Biochemist: The site on this bacterial DUF3024 domain-containing protein mixes aromatic side chains, exposed backbone and charges of both signs. How does a nanobody cover the greasy parts without burying a polar group that has no partner?

The target is: MIDNKDIISMAEVQIRSFVESKRPQDIEVRKKLDFGYSWDGQTALLFEIRPQWNNPAHILHIEFAKIKYIKSSKQWKLYWRRASGKWEAYEPIPSSDNLQELITEISHDGYGCFFG

The starting nanobody is: QVQLQESGGGSVQAGGSLKLSCAASGRISSRYEMGWFRQAPGQDREFVATIAFYGSTDYADSVKGRFTISRDNAKNTGYLQMNSLKPEDTAVYYCAAVRSGASGDLEGYGYWGQGTQVTVSS

The predicted pose of the binder on its target:
Amino acid sequence: MIDNKDIISMAEVQIRSFVESKRPQDIEVRKKLDFGYSWDGQTALLFEIRPQWNNPAHILHIEFAKIKYIKSSKQWKLYWRRASGKWEAYEPIPSSDNLQELITEISHDGYGCFFG
Amino acid sequence: QVQLQESGGGSVQAGGSLKLSCAASGRISSRYEMGWFRQAPGQDREFVATIAFYGSTDYADSVKGRFTISRDNAKNTGYLQMNSLKPEDTAVYYCAAVRSGASGDLEGYGYWGQGTQVTVSS
């Protein structure tokens, strides 16, 4: 039986690998649009990194996906960012016991909620 | 480059109804929600309602139950049915195709119409 500690310890590696796969390889392109994540041991926030349109010295982190582990159910919950600024459960697949399934869904983005 | 054009604004008595339309000049990326924001004189532009590409809606608390947002993806057009209008709904209503994230910076990441005046008299 895999416990919560093992699941959590593997999760950041999966998230980091996914985010690295989305980062542009060309350094000059990264100056215009890049990707990052934060991880606090339970919740990942995925974000775009780019300069503000009318003030390029100001770098924005625009969060577009939230992935949260729920220890009691051993489930990952997936949220997307609404235009209002609210986080909303991702209705097509709001949870999974398999983090990679959610990452695959984000990458495919069949409904345009994450990358467009 | 997509351009947005509002129509349907005007004057109405309190309790009345108006339907706003927003025509887009071309296909809007599904990463953007279509929506409505409003601005009363001397106030910041505030969120009213948005609708995601697949139909999920979001409303400001002040309009829930009175306003209904919809979209017709084939026509690149969004709609805002406004019922039970109140004087406090008086504002310029802006159609937007917006992607949320950094509040206060929406103008850098979305498309905006020129606005249409809605006036609700008591």
């Amino acid at each position: 039986m895999i416990d919560n500690k093992d699941i959590i310890s593997m999760a950041e590696v999966q998230i980091r690998s996914f985010v690295e796969s989305k980062r542009p390889q060309d350094i000059e392109v990264r100056k215009k649009l890049d990707f990052g994540y934060s991880w606090d041991g339970q919740t990942a926030l995925l974000f775009e990194i780019r300069p503000q349109w009318n003030n390029p010295a100001h770098i924005l982190h625009i969060e577009f996906a939230k992935i949260k582990y729920i220890k009691s159910s051993k489930q990952w919950k997936l949220y997307w960012r609404r235009a209002s600024g609210k986080w909303e459960a991702y209705e097509p697949i709001p949870s999974s016991d398999n983090l990679q399934e959610l990452i695959t869904e984000i990458s495919h983005d069949g409904y345009g909620c994450f990358f467009g | 480059q997509v351009q947005l054009q509002e129509s349907g604004g005007g004057s109405v008595q309190a309790g009345g109804s108006l339907k706003l339309s927003c025509a887009a000049s071309g296909r809007i990326s599904s990463r953007y929600e279509m929506g409505w924001f409003r601005q009363a004189p001397g106030q910041d532009r505030e969120f009213v309602a948005t609708i995601a590409f697949y139909g999920s809606t979001d409303y400001a608390d002040s309009v829930k139950g009175r306003f209904t947002i919809s979209r017709d993806n084939a026509k690149n057009t969004g709609y805002l049915q406004m019922n039970s209008l109140k004087p406090e709904d008086t504002a310029v209503y802006y159609c937007a195709a917006v992607r949320s994230g950094a509040s206060g910076d929406l103008e850098g990441y979305g498309y905006w119409g020129q606005g249409t005046q809605v006036t609700v008299s008591s």

Structural biologist: Every structure and every effect on binding here comes from computation, not experiment. Numbering is sequential along each chain, with no antibody scheme. Initially, the binder's CDR1 and CDR2 loops gather around target W80, R82 and the C-terminal tail, while CDR3 reaches target E48, R50 and L60.

Biochemist: Would you expect A to Y at position 52, in CDR2, to loosen the binder's hold?

Structural biologist: Yes, the predicted hold loosens. Binder A52 rests against target W80, and with tyrosine no reliable binding pose emerges. A spot that fits a methyl group probably has no room for a ring.

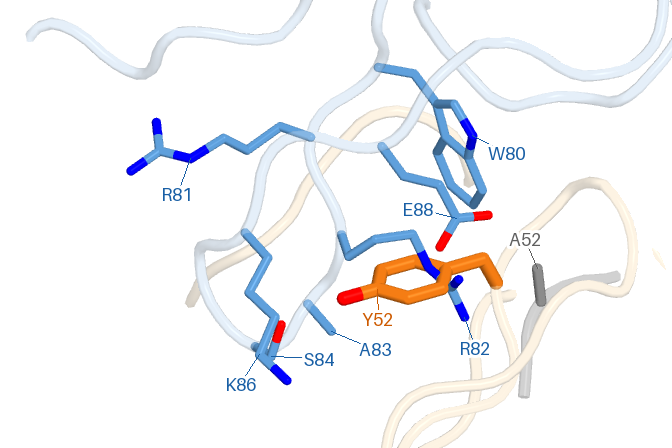
A to Y at position 52, overlaid on the earlier pose near target W80 and R82, with the old side chain gray, the new one orange and target residues blue. Each close-up shows one of several predicted models, with close polar atoms joined by dashes; the text follows the consensus of the predictions, so the two can differ.

Biochemist: Take S to Y at position 29, S to L at 30, Y to F at 54 and D to N at 58. Stronger or weaker than the best design so far?

Structural biologist: Weaker in the prediction, with no dependable pose. The serines contribute little contact, but binder Y54 lies against target W80, Y111 and C113, and binder D58 pairs with target K86. Neutralizing D58 could hurt, though no edit is isolated.

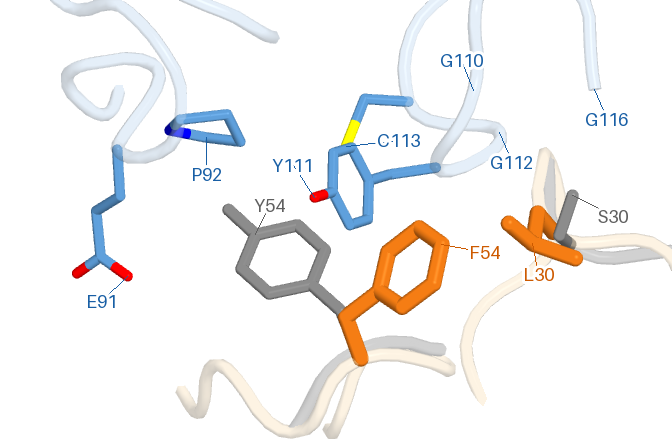
Y to F at position 54 and S to L at 30, overlaid on the earlier pose near target Y111, G112 and C113.

Biochemist: Briefly, what do S to D at position 30, R to Y at 31, I to M at 51 and Y to D at 54 do to binding?

Structural biologist: They are predicted to impair it, leaving the pose uncertain. The binder gives up R31's salt bridge to target E48 and puts a carboxylate where Y54 meets aromatic rings. Either might be costly, and the lighter contacts at 30 and 51 change too.

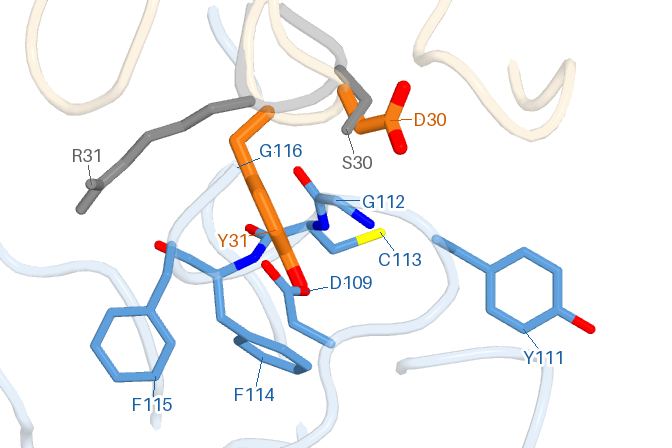
R to Y at position 31 and S to D at 30, overlaid on the earlier pose beside target Y111 through G116.

Biochemist: Does S to G at position 56, in CDR2, disrupt association?

Structural biologist: No, predicted association is about the same, and we keep serine. Glycine retains the backbone hydrogen bond to target R82 but loses the hydroxyl's bonds to target R82 and E88. Binder Y59 also lets go of target K86. Those bonds seem dispensable, perhaps because water can replace them.

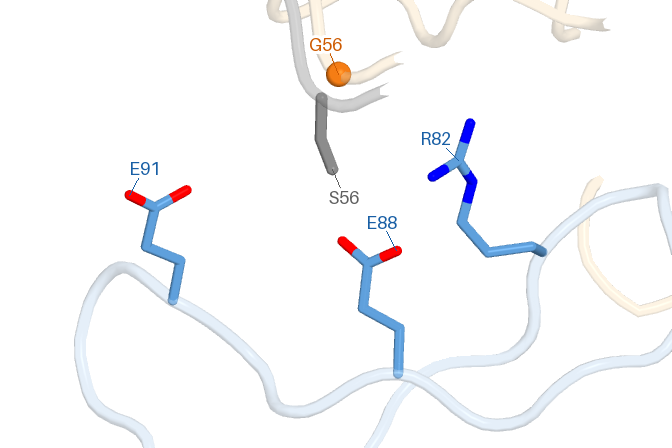
S to G at position 56, with target R82, E88 and E91.

Biochemist: Would you expect S to Q at position 30, in CDR1, to loosen the hold?

Structural biologist: No, the modelled hold is essentially unchanged, so the edit isn't kept. Serine only grazes target Y111, G112 and G116. Glutamine grazes target G110, Y111 and G112, adding length without a firm contact.

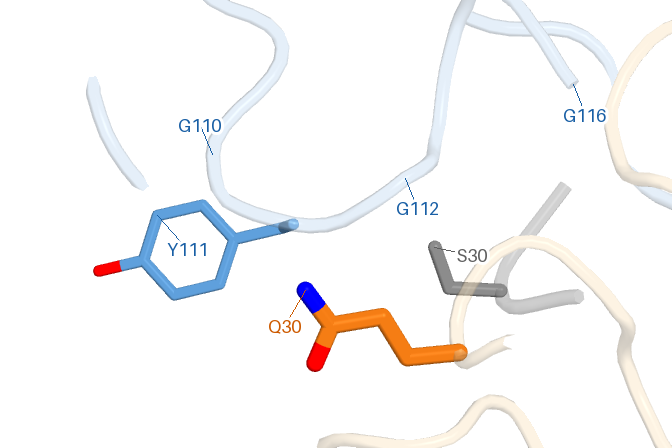
S to Q at position 30, with target G110, Y111 and G112.

Biochemist: Does E to D at position 33, in CDR1, make a stronger binder or a weaker one?

Structural biologist: A weaker one is predicted, without a trustworthy pose. Binder E33 lies against target W80, forms a salt bridge with R82 and hydrogen-bonds to the backbone of A83. Aspartate keeps the charge but is a methylene shorter, so reach probably matters.

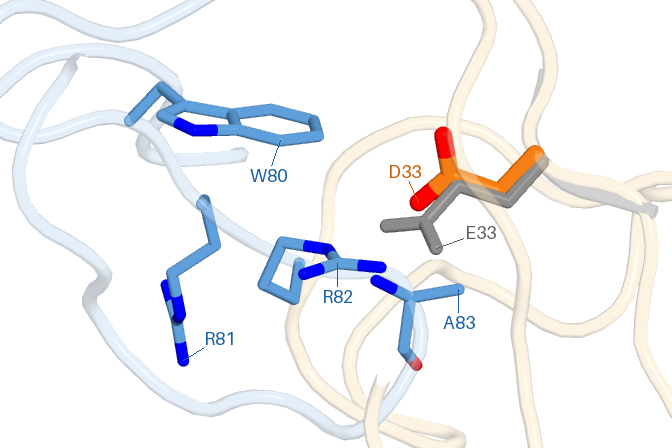
E to D at position 33, overlaid on the earlier pose near target W80, R82 and A83.

Biochemist: Briefly, Y to Q at position 109, in CDR3, and binding?

Structural biologist: It improves predicted binding, giving a new best design so far. Tyrosine lies against target R50, L60 and I62, whereas glutamine keeps only R50. Binder R31 also loses its bond to target F115, and binder D105 its packing on target Q52. A flexible polar side chain may suit R50's surroundings, but the contacts don't explain the gain.

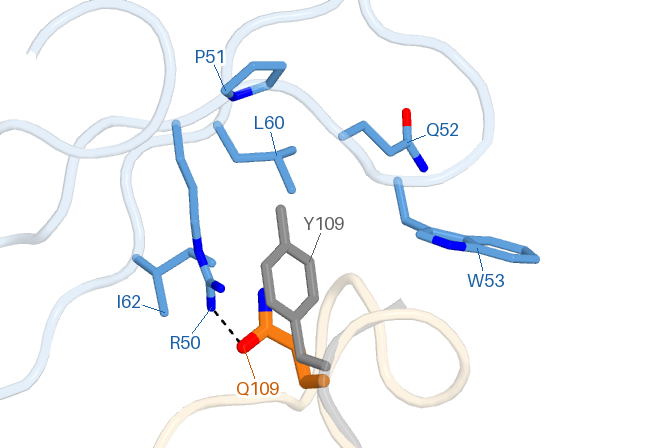
Y to Q at position 109, with target R50, L60 and I62.

Biochemist: With Q109 in place, is association disrupted by E to D at position 33, A to L at 52, S to R at 103 and G to L at 108?

Structural biologist: Yes, severely in the prediction, and no pose is convincing. D33 is already unfavorable alone. The other edits add bulk where the binder skims target W80, the stretch around A83, and W53, so crowding may contribute.

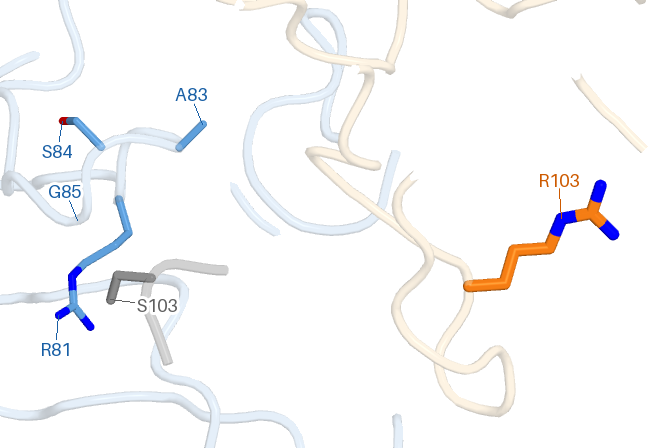
S to R at position 103, overlaid on the earlier pose near target R81, A83, S84 and G85.

Biochemist: Would you expect a looser hold from R to P at position 31, A to F at 52, R to N at 99 and D to G at 105?

Structural biologist: Yes, the computed hold is much looser, with no reliable pose. The binder loses R99's charge opposite target E48 and D105's side chain against target L60. Proline constrains CDR1, and a ring again faces target W80. Their shares can't be separated.

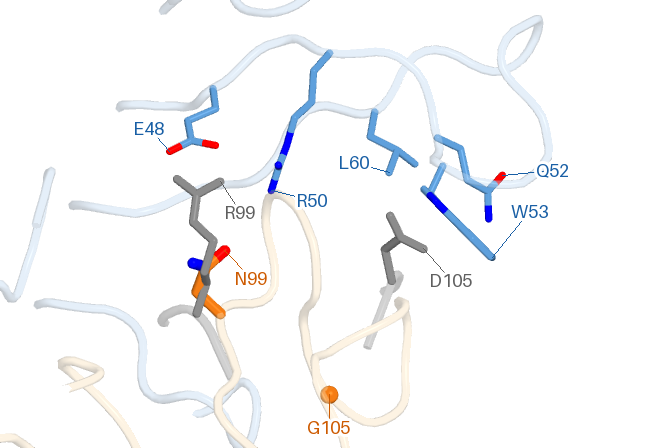
R to N at position 99 and D to G at 105, overlaid on the earlier pose near target E48, R50 and L60.

Biochemist: Consider Y to M at position 54, S to Y at 56, D to N at 58 and G to R at 101. Stronger or weaker?

Structural biologist: Predicted to be far weaker, and the placement is uncertain. CDR2 gives up a ring against target W80 and a charge beside target K86, while gaining bulk near target R82. Binder G101 bonds backbone to backbone with target R81, where arginine might crowd or repel. Any of these could be responsible.

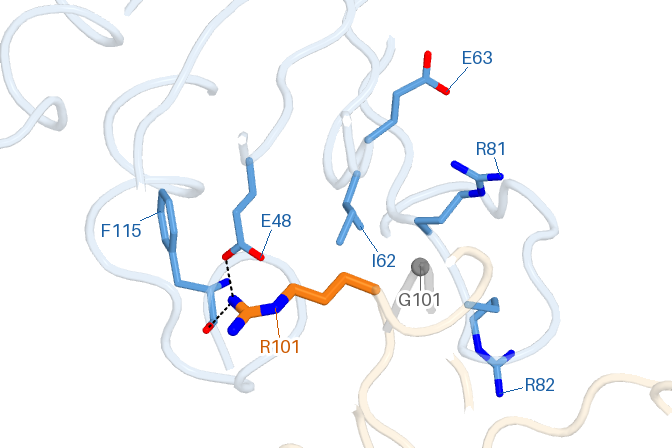
G to R at position 101, with target E48, I62 and R81.

Biochemist: Briefly, T to H at position 50, in CDR2, and binding?

Structural biologist: It badly impairs predicted binding, and no credible pose remains. Binder T50 only brushes target R82 and A83, but light contact needn't mean spare room. An imidazole may crowd them or disturb the binder's own packing.

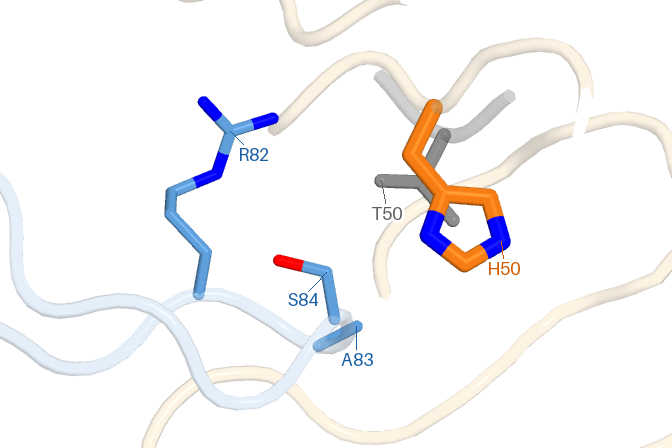
T to H at position 50, with target R82, A83 and S84.

Biochemist: Does E to F at position 33 disrupt association?

Structural biologist: Yes, modelled association suffers greatly, with no dependable pose. A ring might seem a good neighbor for target W80, but it can replace neither glutamate's salt bridge to target R82 nor its hydrogen bond to A83.

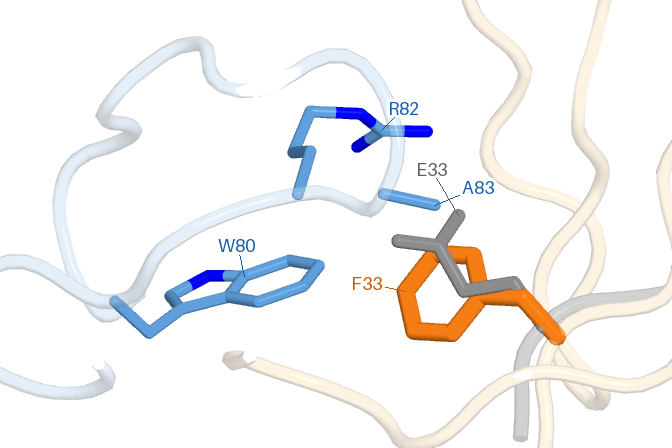
E to F at position 33, with target W80, R82 and A83.

Biochemist: Would you expect G to D at position 108, in CDR3, to loosen the hold?

Structural biologist: Yes, the predicted hold loosens. Glycine just grazes target W53, and aspartate gains a salt bridge to target R50, but binder E33 loses its packing on target W80. The new pair may not repay that loss, or the loop may need glycine's flexibility.

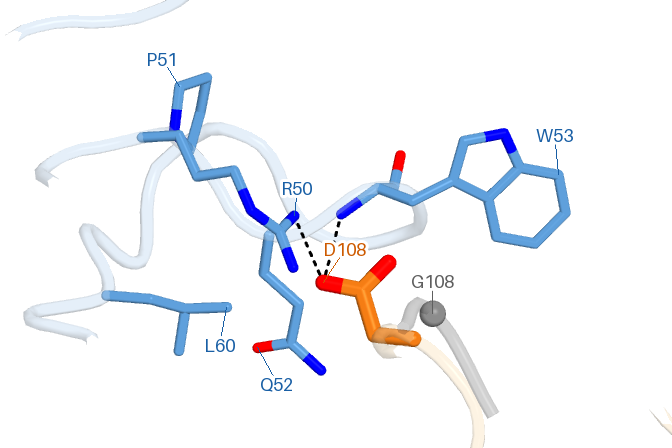
G to D at position 108, with target R50 and W53.

Biochemist: Is the variant with R to N at position 31, in CDR1, stronger or weaker?

Structural biologist: Neither; it is predicted to bind about equally, and arginine stays. By now binder R31 just rests on target G116. Asparagine keeps that, reaches target G112 and bonds to the backbone of F115. Binder R99 and S100 also gain contacts with the target's tail, yet these additions bring no net benefit.

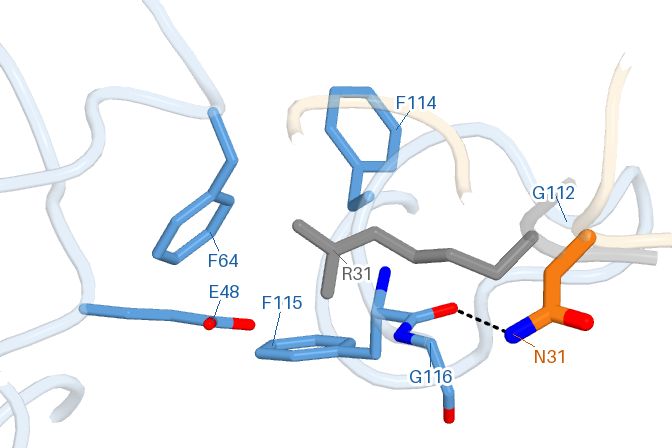
R to N at position 31, with target G112, F115 and G116.

Biochemist: Briefly, E to V at position 33 and binding?

Structural biologist: Predicted binding falls sharply, with no reliable pose. Valine is short, branched and nonpolar, so it cannot bond to target R82 or A83. Together with aspartate and phenylalanine, this suggests the position needs both glutamate's length and its charge.

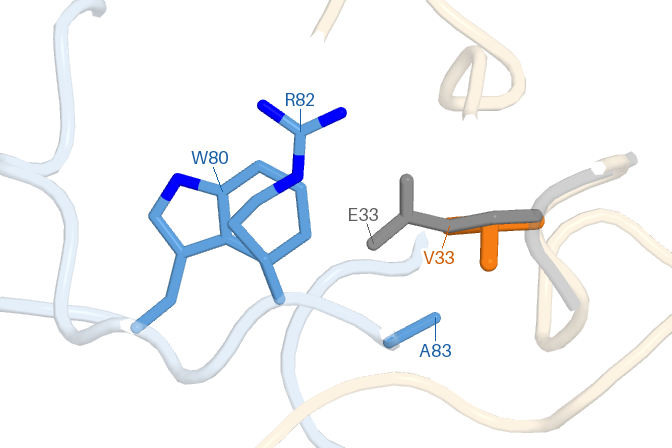
E to V at position 33, overlaid on the earlier pose near target W80, R82 and A83.

Biochemist: Does T to S at position 57, in CDR2, disrupt association?

Structural biologist: No, computed association hardly changes, and threonine stays. It lightly touches target R82, as does serine, which also brushes target E88. The methyl group apparently does little here.

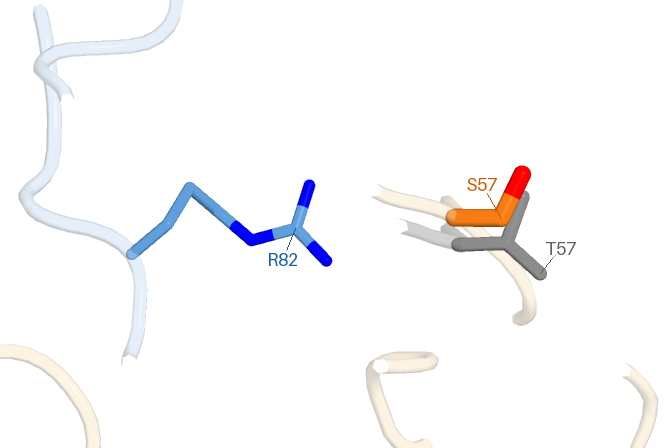
T to S at position 57, with target R82.

Biochemist: Would you expect S to K at position 30 to loosen the hold?

Structural biologist: No, the predicted hold tightens, and this becomes the best design so far. Where serine skims target Y111 and G112, lysine lies against Y111 and hydrogen-bonds to the backbone of G110. Since glutamine makes no difference in the earlier design, lysine's extra reach and charged tip may be what help.

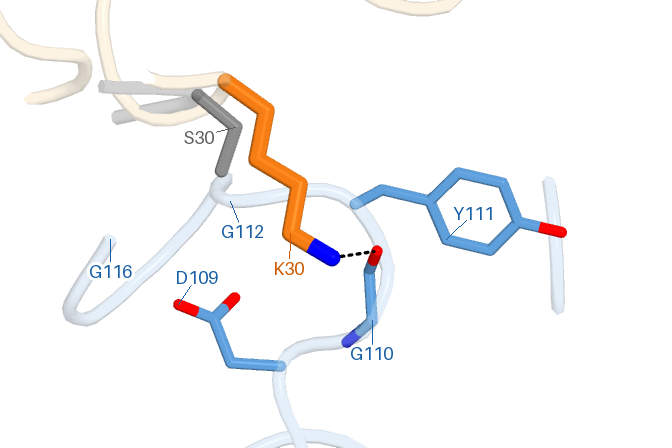
S to K at position 30, with target G110, Y111 and G112.

Biochemist: Now take Y to R at position 32, Y to F at 54, R to K at 99 and G to S at 101. Stronger or weaker?

Structural biologist: Much stronger in the prediction, so all are carried forward. Binder Y32 has no stable contact, whereas arginine rests on target G116. Binder F54 keeps target W80, Y111 and C113 and adds E91 and P92. Binder K99 preserves the salt bridge to target E48 and lies against F115 and G116, without arginine's close approach to the like-charged target R50. Binder S101 trades glycine's bond to target R81 for hydrogen bonds to E48 and R50, and packs against I62.

Elsewhere, binder S100 gains bonds to the backbone of target F64 and R81, and binder F53 meets target Y111. Some contacts go, including binder K30's bond to target G110. CDR3 seems better seated, but no single edit earns the credit, and F54 also appears in an earlier group predicted to be weaker.

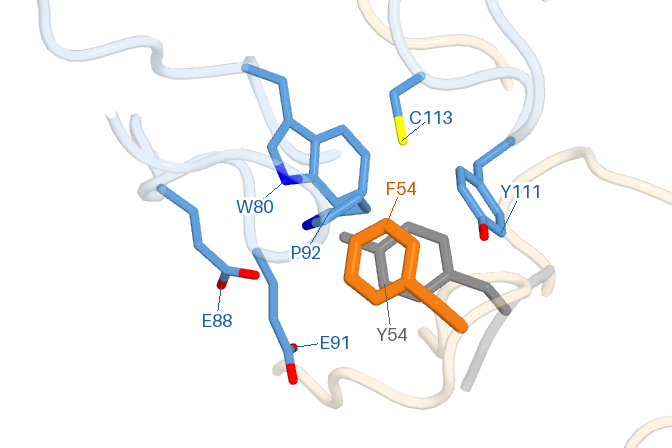
Y to F at position 54, with target W80, E91, P92, Y111 and C113.

Biochemist: Briefly, what do K to G at position 99, G to E at 104, D to E at 105 and G to Y at 108 do to binding?

Structural biologist: They greatly impair predicted binding, and the pose shifts. Binder G99 loses the salt bridge to target E48, while E104 and Y108 find no lasting partner. Binder E105 keeps a salt bridge to target R50 and bonds to target W53, but leaves L60. Binder S100 loses its bonds to the backbone of target F64, R81 and C113. CDR3 appears unseated, and binder R32's new contacts with target W80, C113 and F114 don't compensate.

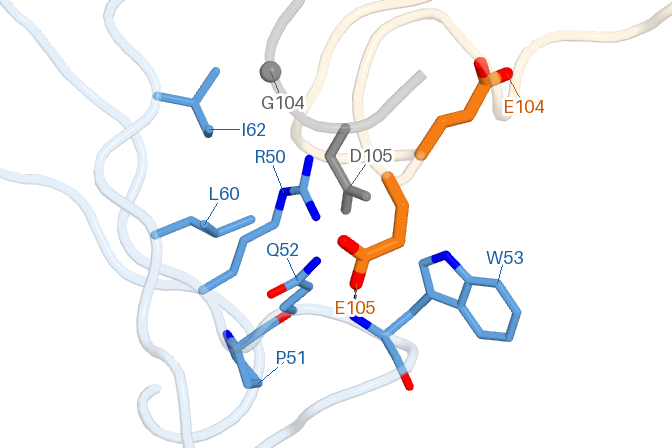
D to E at position 105 and G to E at 104, with target R50, W53, L60 and I62.

Biochemist: Which design comes out best overall?

Structural biologist: The one carrying K30, R32, F54, K99, S101 and Q109. It has a confidently modelled interface and is predicted to bind far better than the start.

Its sequence is: QVQLQESGGGSVQAGGSLKLSCAASGRISKRREMGWFRQAPGQDREFVATIAFFGSTDYADSVKGRFTISRDNAKNTGYLQMNSLKPEDTAVYYCAAVKSSASGDLEGQGYWGQGTQVTVSS

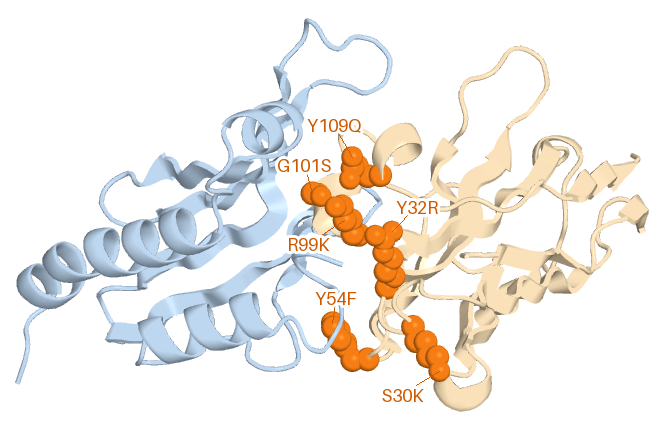
The final complex, with the target pale blue, the binder pale orange and side chains that differ from the start as orange spheres.

Biochemist: So what does this target want from a binder?

Structural biologist: The predictions most clearly favor glutamate at binder position 33, reaching target R82 and A83, with small residues at binder 50 and 52. Lysine at 30 and glutamine at 109 each help as single edits.

Less directly, they favor an aromatic ring at binder 54 among target W80, Y111 and C113, lysine at 99 opposite target E48, and serines at 100 and 101 to bond with target backbone. Aspartates at binder 58 and 105 complement target K86 and R50, and arginine at 32 meets the target's tail. Binder positions 31, 56 and 57 tolerate the single edits tried.

The predictions argue against shortening or neutralizing binder E33, putting rings at 50 or 52, or placing aspartate at 108. An added salt bridge or hydrogen bond appears worthwhile only when the rest of the interface still fits.